An Arginine at the Centre: Refining a Helical Minibinder Against a Dehydrogenase

One arginine, on a helix of the target, is the most striking feature of this site. In the starting model, three side chains of the binder crowded around it: an aromatic ring, an acid that paired with its charge, and another arginine whose charge matched its own. The target was a dehydrogenase from Cellvibrionaceae, and the sequence below may be only one domain of it. The binder was a minibinder of 73 residues.

Target sequence: MSTQLNHYAETQHRDYHLRLLRDFIQQAQQQPPFIEEDCPEDDLEFLARLEALPRAHQDEDFLYRGQQVLSRVVAAYGHLVPLLHRDLLWYFGGDCLHYMPDEEIAKYQLLDERRHEAIAEGREFSYEHERAKVFGLH

Starting binder sequence: PTIKQLLRMLRFVKEDYEERMSDLKPLYEFLREQADEEEKEELDEEYEEIAEELAEEYEEQAEKILKKIKELQ

The two are predicted to dock like this:
């Protein structure tokens, strides 16, 4: 019973982040350089990597691939950064954490602790509601 | 946007819908096999609702893109 609940809770958490990622991709497709008729081949190749990322969610290297892709967004496509939900940087972790202040990391750590406590106690966890509490509706 | 870019967007939307459905059905079947009869009814209703929402989202997005393609032809 508790193992089944943990599996379901982790699937909901993954799906939330995949939705954020898909939303980002659809917005990015409509931004320079990707929307431009003469988009450079290197940028098109990167866009293809970004577009393929949600489908890779069951691969063992998914988080690593996401770290590489999102780090490149931040480093090379700064105009897209306002479109990139901060939850994604935390979710993929690794090198993505370089772009997060210590205060922000501490808030995500607290949010993760609350989520895992709720799962262990068999309580429902409203991520959106709990996130608002931790971040103080900033 | 060009027709080529719109077709790229349409391909992404379609492949995304297919992946989301391919994730949903096995999870539903796994949970249903272990559920009692009351839980099965709840799972069936949730599955149908989620599947309908996914299909409606896909159809809406695809129709918008196809309309733009027709406007450029």
């Amino acid at each position: 019973m508790s193992t089944q609940l943990n599996h379901y809770a982790e699937t909901q958490h993954r799906d939330y982040h995949l939705r954020l990622l898909r939303d980002f991709i659809q917005q990015a497709q409509q931004q320079p350089p990707f929307i431009e008729e003469d988009c450079p081949e290197d940028d098109l190749e990167f866009l293809a990597r970004l577009e393929a990322l949600p489908r890779a969610h069951q691969d063992e290297d998914f988080l690593y691939r996401g770290q590489q892709v999102l780090s490149r967004v931040v480093a090379a496509y700064g105009h897209l950064v306002p479109l990139l939900h901060r939850d994604l940087l935390w979710y993929f972790g690794g090198d993505c954490l370089h772009y997060m202040p210590d205060e922000e990391i501490a808030k995500y750590q607290l949010l993760d602790e609350r989520r895992h406590e709720a799962i262990a106690e068999g309580r429902e966890f409203s991520y959106e509601h709990e996130r608002a509490k931790v971040f103080g509706l900033h | 946007p060009t027709i080529k870019q719109l077709l790229r967007m349409l391909r992404f939307v379609k492949e995304d819908y297919e992946e989301r459905m391919s994730d949903l059905k096995p999870l539903y079947e796994f949970l249903r096999e272990q559920a009692d009869e009351e839980e099965k009814e709840e799972l069936d209703e949730e599955y149908e609702e989620i599947a309908e929402e996914l299909a409606e989202e896909y159809e809406e997005q695809a129709e918008k893109i196809l309309k733009k393609i027709k406007e450029l032809q």

Every structure here, and every gain or loss in binding, was computed by a model that judges predicted interfaces; nothing was measured, and whether any of these designs really binds is unknown.

The central arginine is the target's R22. The binder met it with F12, D16 and R20, all on its first helix, and F12 also touched the target's I25, Q26 and E51. Toward the start of that helix, the side chain of Q5 hydrogen-bonded to the backbone of the target's loop at F34, I35 and E36, while R8 paired with E51. E15 formed a salt bridge with the target's R55. Farther along, L27 and L31 rested on T11 and Y8. The second helix contributed little beyond hydrogen bonds from E46 to Y8 and from Q61 to Q26. Each mutant below was compared with the best design so far, called the baseline.

The first mutant carried F12→V/L27→F/L31→E/Q61→I, and it came out far behind the baseline in the prediction. F12 had been the broad contact around R22, L27 and L31 had covered T11 and Y8, and Q61 had bonded to Q26. With all four replaced, the model found no dependable placement for the binder. Valine is much smaller than phenylalanine, which may have left the centre poorly filled, but the four replacements cannot be separated.

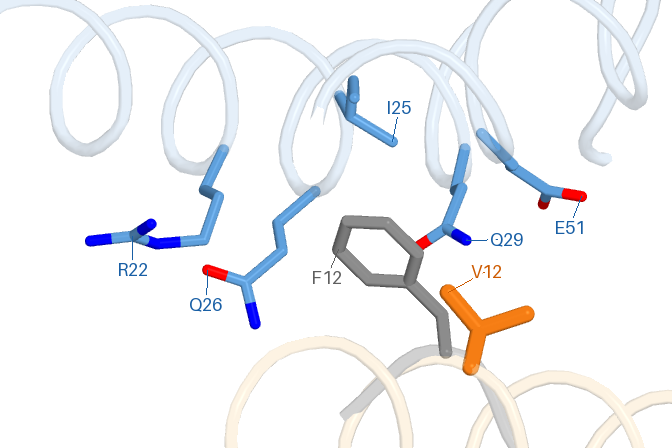
The F12→V replacement, with the old side chain in gray, the new one in orange and the target's R22, I25, Q26, Q29 and E51 in blue; the mutant is laid onto the earlier design's pose. Only one of the repeated predictions is pictured each time, with dashes for its possible hydrogen bonds; some don't hold up in repeat predictions, and the text doesn't count them.

The next mutant carried M9→S alone. It underperformed the baseline badly in silico. M9, one turn before F12, had lain across the target's Q29 and Q30. With serine there, the complex could no longer be placed with confidence. Serine is short, so it probably could not cover the two glutamines as methionine had. Because nothing else changed, this large predicted loss belongs to position 9.

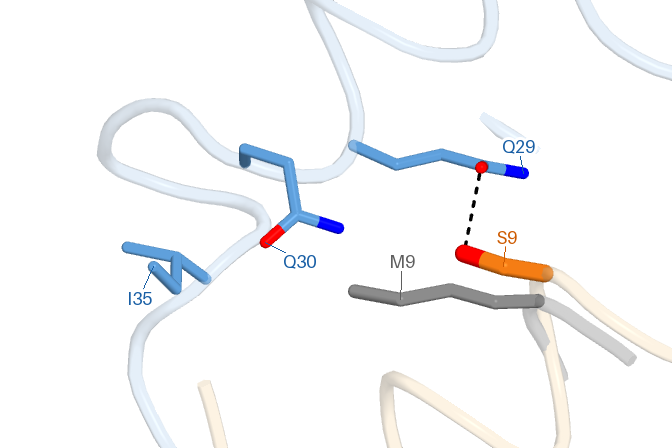
The M9→S replacement beside the target's Q29, Q30 and I35.

M9→E/V13→L/E19→D/L27→Q followed, and this mutant was expected to hurt binding, though less drastically. E9 still touched Q29 and gained a hydrogen bond to Q30. D19 kept its contact with R55 and its bond to H57, Q27 stayed against T11, and L13 met Q26 as lightly as valine had. Elsewhere, E15 made closer contact with R55, but F12 lost its contact with R22. That loss may be part of the reason; no single replacement can be blamed.

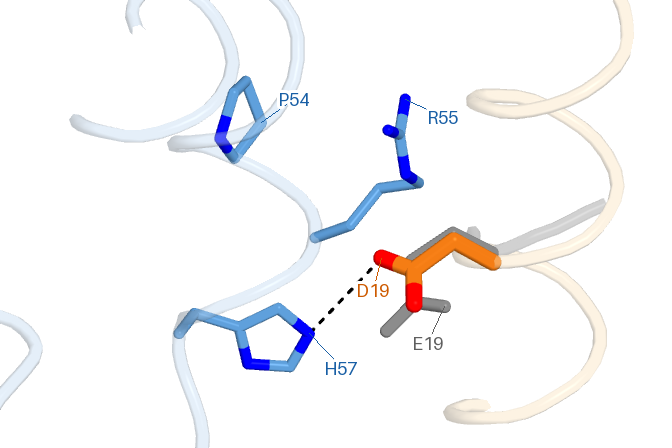
The E19→D replacement near the target's P54, R55 and H57.

The mutant Q5→Y/R8→Y/E15→Q came out far behind in the prediction. Q5 had held the backbone of the F34–E36 loop, R8 had paired with E51, and E15 had paired with R55. The new side chains had no reliable pose. Tyrosine and glutamine carry no charge, so neither salt bridge could have survived, a likely though unproven share of the damage.

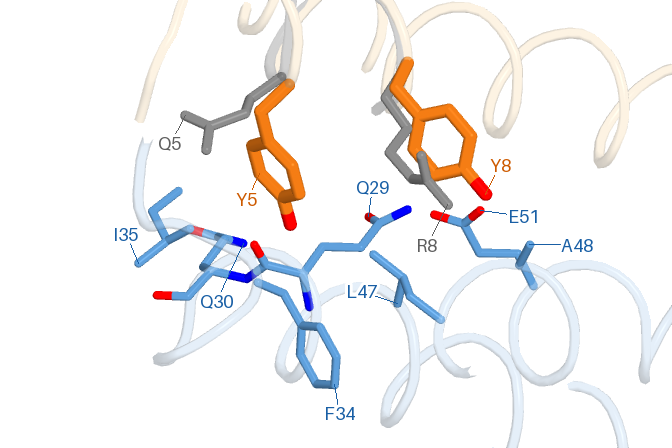
The Q5→Y and R8→Y replacements, laid onto the earlier design's pose, with the target's Q29, Q30, F34, I35, L47, A48 and E51.

In the mutant F12→Y/L31→G/E46→D, binding was again expected to be hurt severely. F12 had spanned R22, I25, Q26 and E51, L31 had rested on Y8, and E46 had bonded to Y8. No trustworthy arrangement replaced these contacts. Glycine has no side chain with which to cover Y8, which may have contributed. Tyrosine kept the aromatic ring at position 12 but added a polar hydroxyl, and its own effect remains unresolved.

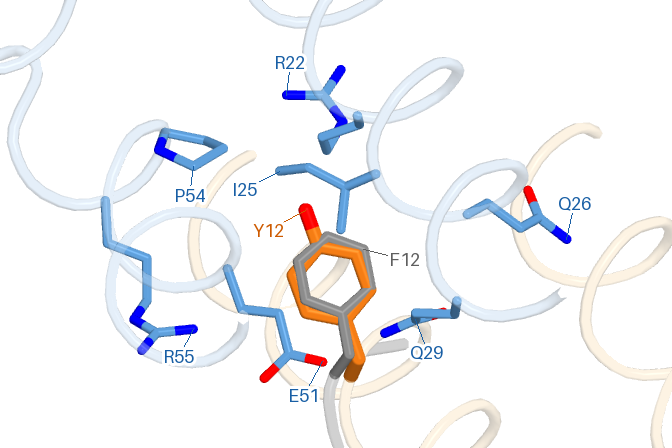
The F12→Y replacement among the target's R22, I25, Q26, Q29, E51, P54 and R55.

The mutant E15→D/E19→D/L27→E outperformed the baseline in silico and became the new baseline. D15 kept the salt bridge with the target's R55. D19 formed a second one with the same arginine, giving up its hydrogen bond to H57. E27 left T11 and lay against H7. Two acids facing one arginine is favorable charge chemistry and may explain the gain, although the three replacements were never tested apart.

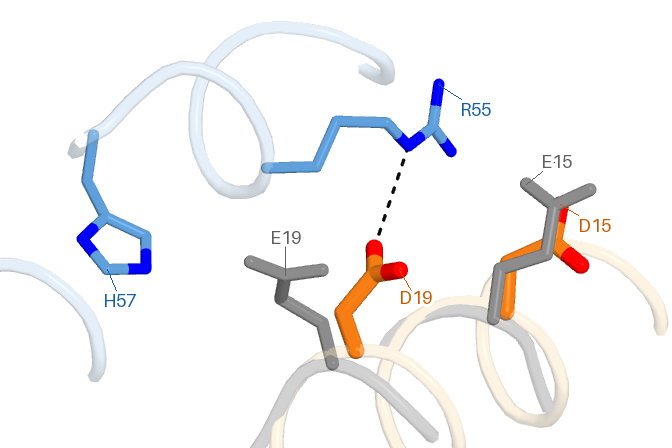
The E15→D and E19→D replacements facing the target's R55 and H57.

On that baseline, F12→D/V13→T/R20→M was tried, and the mutant fell far behind in the prediction. F12 still covered R22, I25, Q26 and E51 in the baseline, V13 only grazed Q26, and R20 sat close to the like-charged R22. The model could not settle on a pose for the mutant. A small, charged aspartate is probably a poor stand-in for a large nonpolar ring beside I25. Whatever relief came from removing R20 could not be judged here.

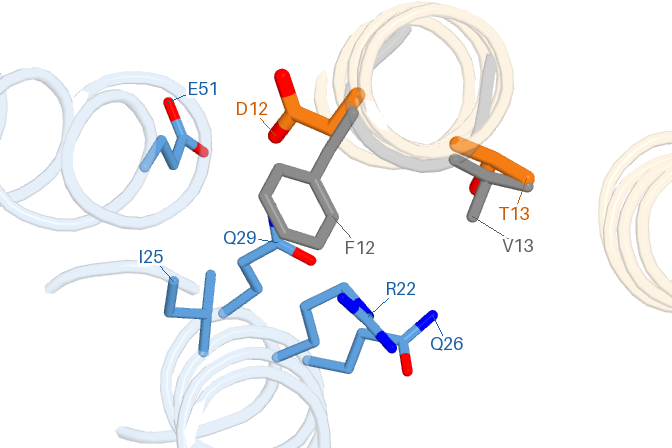
The F12→D and V13→T replacements, laid onto the earlier design's pose, with the target's R22, I25, Q26, Q29 and E51.

M9→Q/R20→Q/E27→T/I50→K came next. This mutant came out ahead in the prediction and was carried forward. Q9 kept its contact with Q29 and added a hydrogen bond to Q30. Q20 replaced a like charge beside R22 with a hydrogen bond to it, and that relief of repulsion is a plausible reason for the gain. T27 let go of H7, and residue 50, on the second helix, had no lasting target contact before or after. R8 bonded to the backbone of L44, D15 touched R55 more closely, and D19 exchanged its salt bridge with R55 for a bond to H57. Credit must be shared among the four.

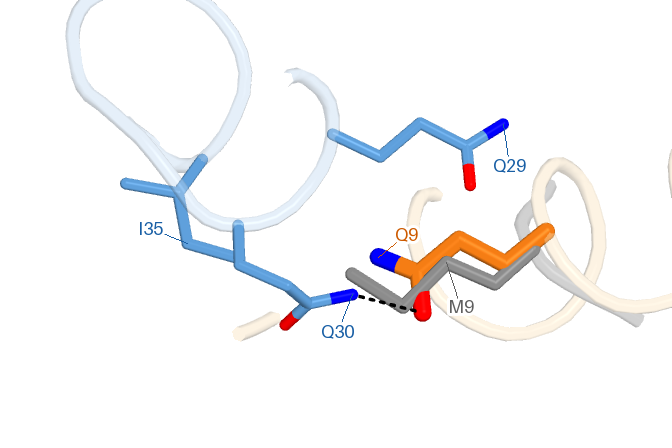
The M9→Q replacement beside the target's Q29, Q30 and I35.

The mutant P1→M/Q5→H/Q20→Y/D23→W was expected to hurt binding. M1 met I35 more firmly than proline had, and H5 kept its bonds to the backbone of F34 and I35 but lost the one to E36. Y20 turned from R22 to the target's D15. W23 kept a bond to H57 but lost one to Q58 and the salt bridge with the target's R14. K50 gained a salt bridge with the target's D15, while R8 and Q9 lost their bonds to L44 and Q30. The lost acid at position 23 is a reasonable suspect, not a proven one.

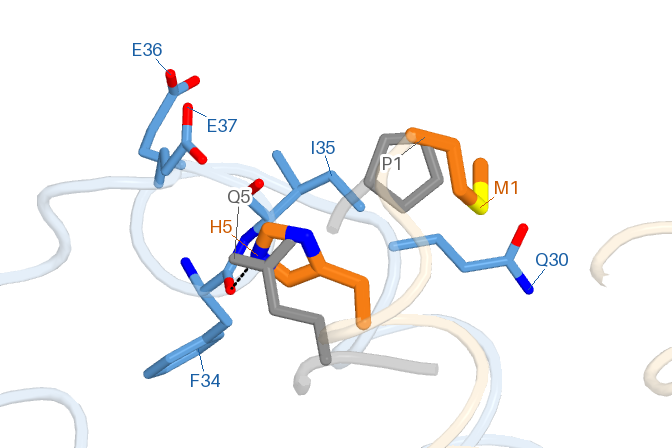
The P1→M and Q5→H replacements along the target's Q30, F34, I35, E36 and E37.

D16→S was made alone, and this mutant outperformed the baseline by a large margin in silico, becoming the new baseline. D16 had formed a salt bridge with R22; S16 only grazed that arginine. F12 meanwhile extended its contact to Q29, and D19 recovered its salt bridge with R55 in place of its bond to H57. The bonds from R8 to L44 and from Q9 to Q30 disappeared. Losing a charge pair would ordinarily look costly, and these contacts do not explain so large a predicted gain. Still, as the only replacement, D16→S can be credited with it.

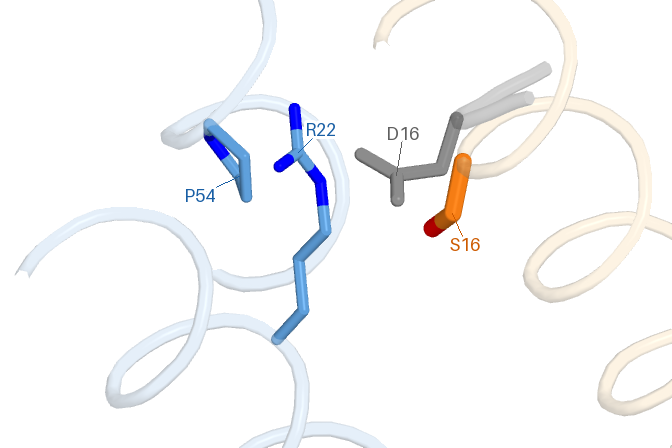
The D16→S replacement near the target's R22 and P54.

The mutant Q9→V/V13→M/D23→T came out far behind in the prediction. Q9 had touched Q29, V13 had skimmed Q26, and D23 had bonded to H57 despite lying close to the target's like-charged D15. None of the new side chains could be placed reliably. Valine is short and cannot hydrogen-bond through its side chain, so it may have suited the glutamines poorly, but the loss cannot be divided among the three.

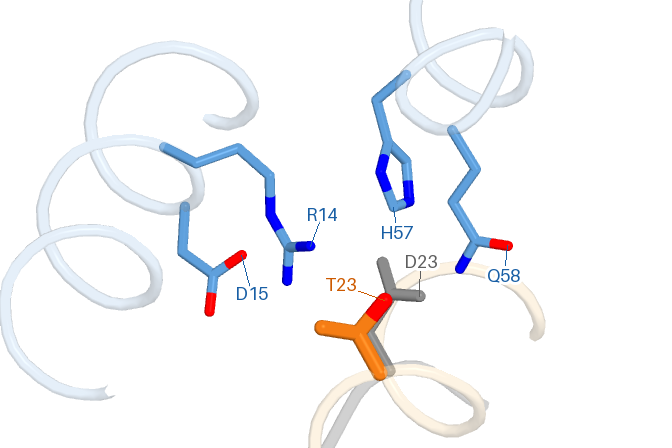
The D23→T replacement, laid onto the earlier design's pose, with the target's R14, D15, H57 and Q58.

P1→L/Q20→W/F30→L left predicted binding essentially level with the baseline, which was kept. L1 stayed against I35. W20 spread from R22 across the target's D15, L18 and R19 as well, and L30 held H7 but released Q4. D19 also gained a salt bridge with R22. Gains and losses may have offset one another; the added contact of the large tryptophan brought no predicted advantage overall.

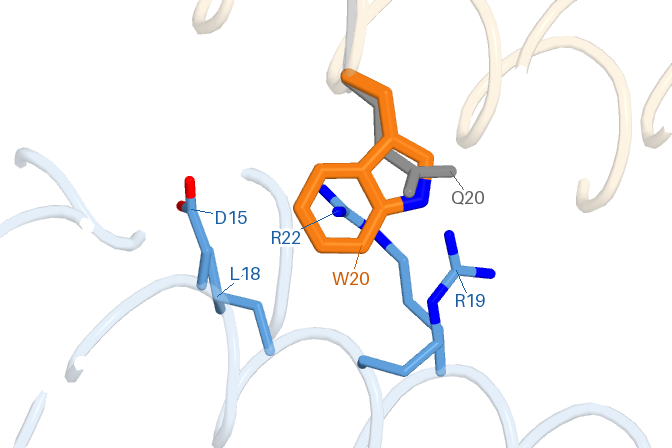
The Q20→W replacement across the target's D15, L18, R19 and R22.

The mutant F12→E/E57→D/K68→L was expected to hurt binding severely. The model put the binder in a different pose, where E12 had no lasting contact with the target and D57 no longer held the salt bridge that E57 had formed with R19. Residue 68 touched nothing before or after. Putting a charge in place of the central nonpolar ring probably disfavored the original arrangement, though E57→D may have contributed.

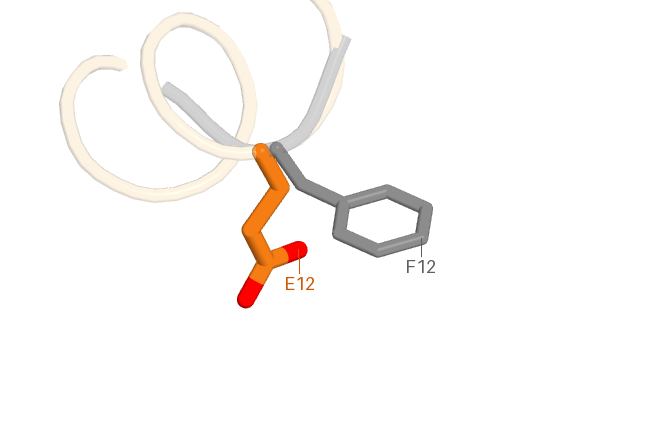
The F12→E replacement, with the old binder laid onto the new pose and no target residue close enough to be drawn.

F30→W, tried alone, broke even with the baseline in the prediction. F30 lies late in the first helix, against the target's Q4 and H7, and W30 touched the same two residues. One large aromatic side chain had replaced another, which probably explains why so little changed. The baseline stood.

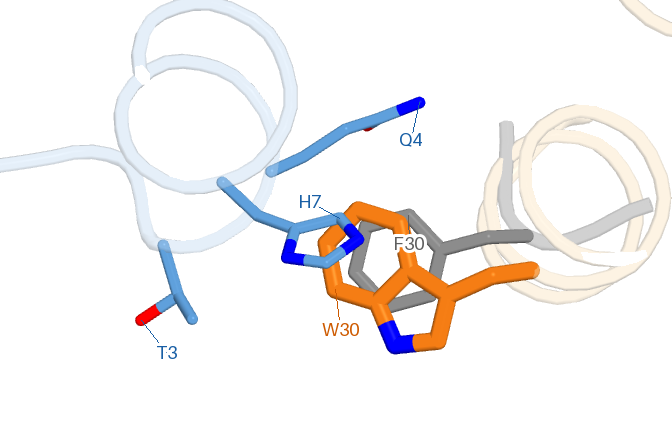
The F30→W replacement beside the target's T3, Q4 and H7.

The mutant Q9→A/D15→E/Q20→H/D23→E underperformed by a wide margin in silico. A9 and H20 kept only faint contact with their neighbors, Q29 and Q30 for the one, R19 and R22 for the other. E15 still touched R55 but lost its salt bridge. E23 paired with R22, yet lost the bond to H57 and remained beside the target's D15. The salt bridge from E57 to R19 also vanished. Several weakened holds at once may account for the result, without singling one out.

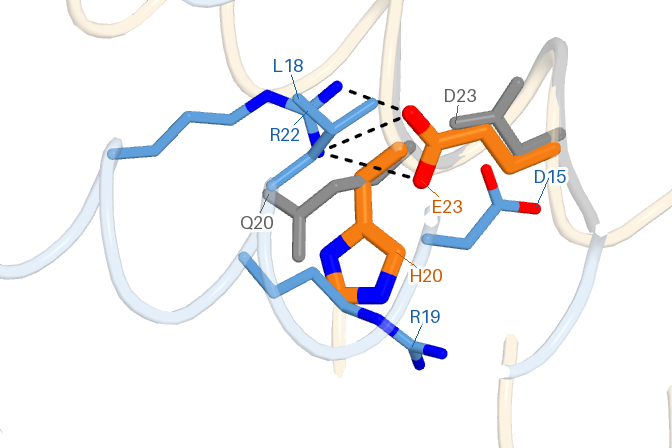
The Q20→H and D23→E replacements near the target's D15, L18, R19 and R22, with the old binder laid onto the new pose.

F12→L/Q20→Y/L31→I/Q34→Y also came out far behind the baseline in the prediction. F12 had reached R22, I25, Q26, Q29 and E51, while Q20, L31 and Q34 had touched R22, Y8 and Q4. No dependable pose emerged. Leucine is nonpolar but lacks the flat ring of phenylalanine, a possible reason that the company of three other replacements leaves unproven.

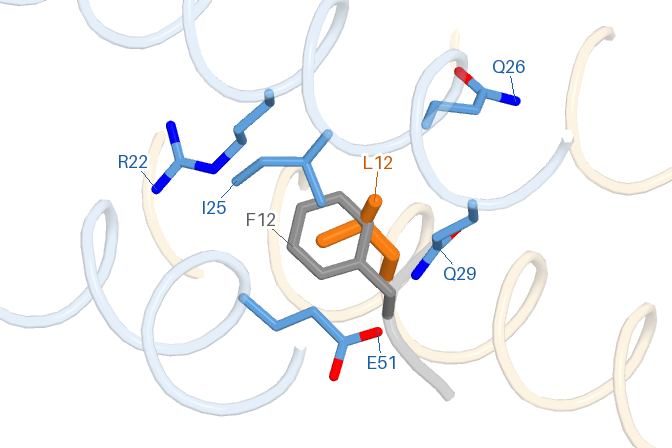
The F12→L replacement among the target's R22, I25, Q26, Q29 and E51.

With Q34→N alone, the mutant was expected neither to help nor to hurt. N34 kept the contact with the target's Q4 near the end of the first helix, and the backbone of F30 gained a hydrogen bond to Q4. Asparagine carries the same amide group on a shorter chain, so a similar result is chemically reasonable. The baseline was retained.

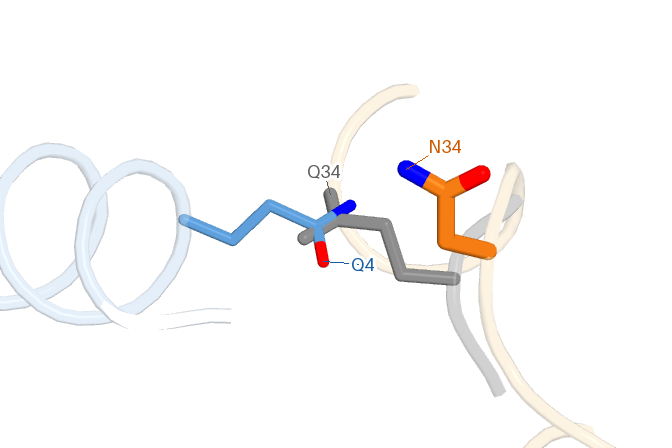
The Q34→N replacement beside the target's Q4.

The mutant Q5→I/D19→P/L31→R/E46→V was expected to hurt binding greatly. I5 still touched I35, and E36 too, but its side chain could not hydrogen-bond to the loop's backbone. P19 lost the salt bridge with R55, R31 stayed on Y8, and V46 lost a faint touch there. Q20 gained a bond to R22, while R8 drew away from E51. Proline commonly disrupts helices, so it may have done much of the harm, but the other replacements remain possible causes.

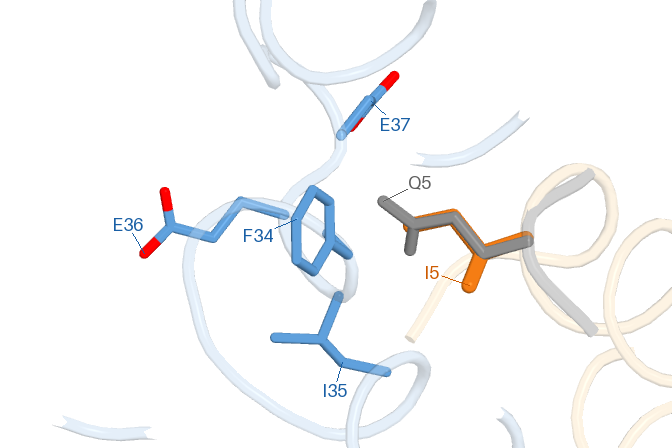
The Q5→I replacement along the target's F34, I35, E36 and E37.

E49→A alone came out level with the baseline in the prediction. Position 49, on the second helix, had no lasting contact with the target in either version, which probably explains the indifference. Neighboring K50 gained a hydrogen bond to Y8, without a predicted benefit. The baseline was unchanged.

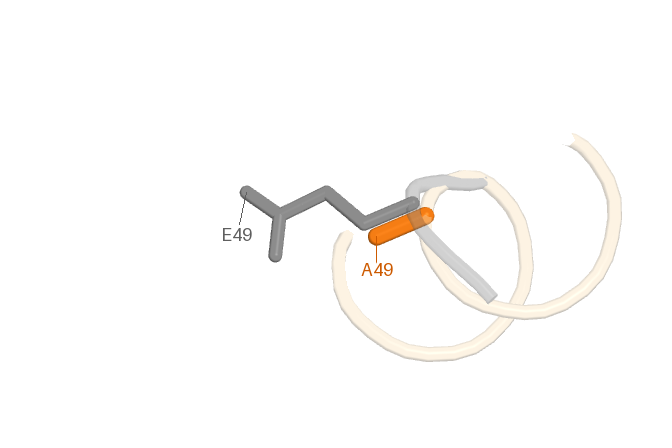
The E49→A replacement, with no target residue close enough to be drawn.

The overall best was therefore the D16→S mutant, which also carried M9→Q, E15→D, E19→D, R20→Q, L27→T and I50→K from the earlier gains. It was predicted to bind far better than the starting design.

Best binder sequence: PTIKQLLRQLRFVKDSYEDQMSDLKPTYEFLREQADEEEKEELDEEYEEKAEELAEEYEEQAEKILKKIKELQ

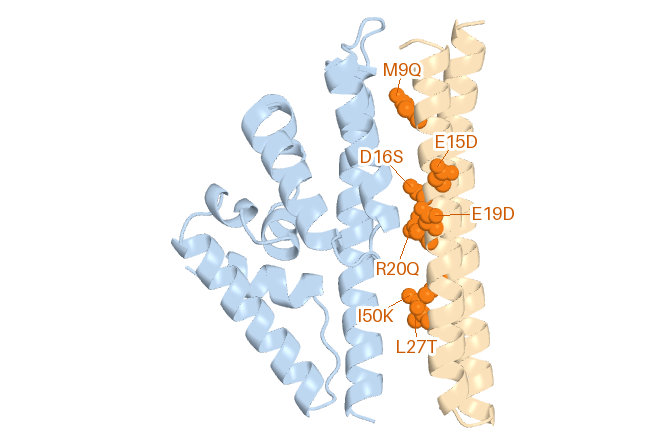
The whole complex, with the target in pale blue, the binder in pale orange and the side chains that differ from the start shown as orange spheres.

What this target wants, as far as the predictions show, is a first helix that carries nearly all the contact. At position 12 they favor phenylalanine, set among R22, I25, Q26, Q29 and E51. Valine, tyrosine, aspartate, glutamate and leucine all appeared in mutants that fell far behind, though never alone. Position 9 seems to need a side chain long enough to cover Q29: serine alone was very costly, and glutamine served well within a winning group. Glutamine at position 5, bonding to the backbone of the F34–E36 loop, is worth keeping, since every mutant that replaced it lost ground in company with other changes.

Charge needs care. The predictions favor aspartate at 15 and 19 facing R55, arginine at 8 facing E51, and aspartate at 23 near H57, although the evidence for each comes from grouped replacements. Beside R22, an uncharged glutamine at position 20 belonged to a winning group, and serine at 16 was clearly preferred to aspartate, so a salt bridge in a model is no guarantee of a better prediction. Leucine at 31, against Y8, is also best left alone, since all its replacements sat in losing groups.

There is more freedom at position 30, where tryptophan matched phenylalanine, at 34, where asparagine matched glutamine, and at 49, which does not touch the target. What the predictions advise against is shrinking position 9, disturbing the ring at 12, placing a positive charge beside R22, or changing several contact residues at once and expecting to learn which one mattered.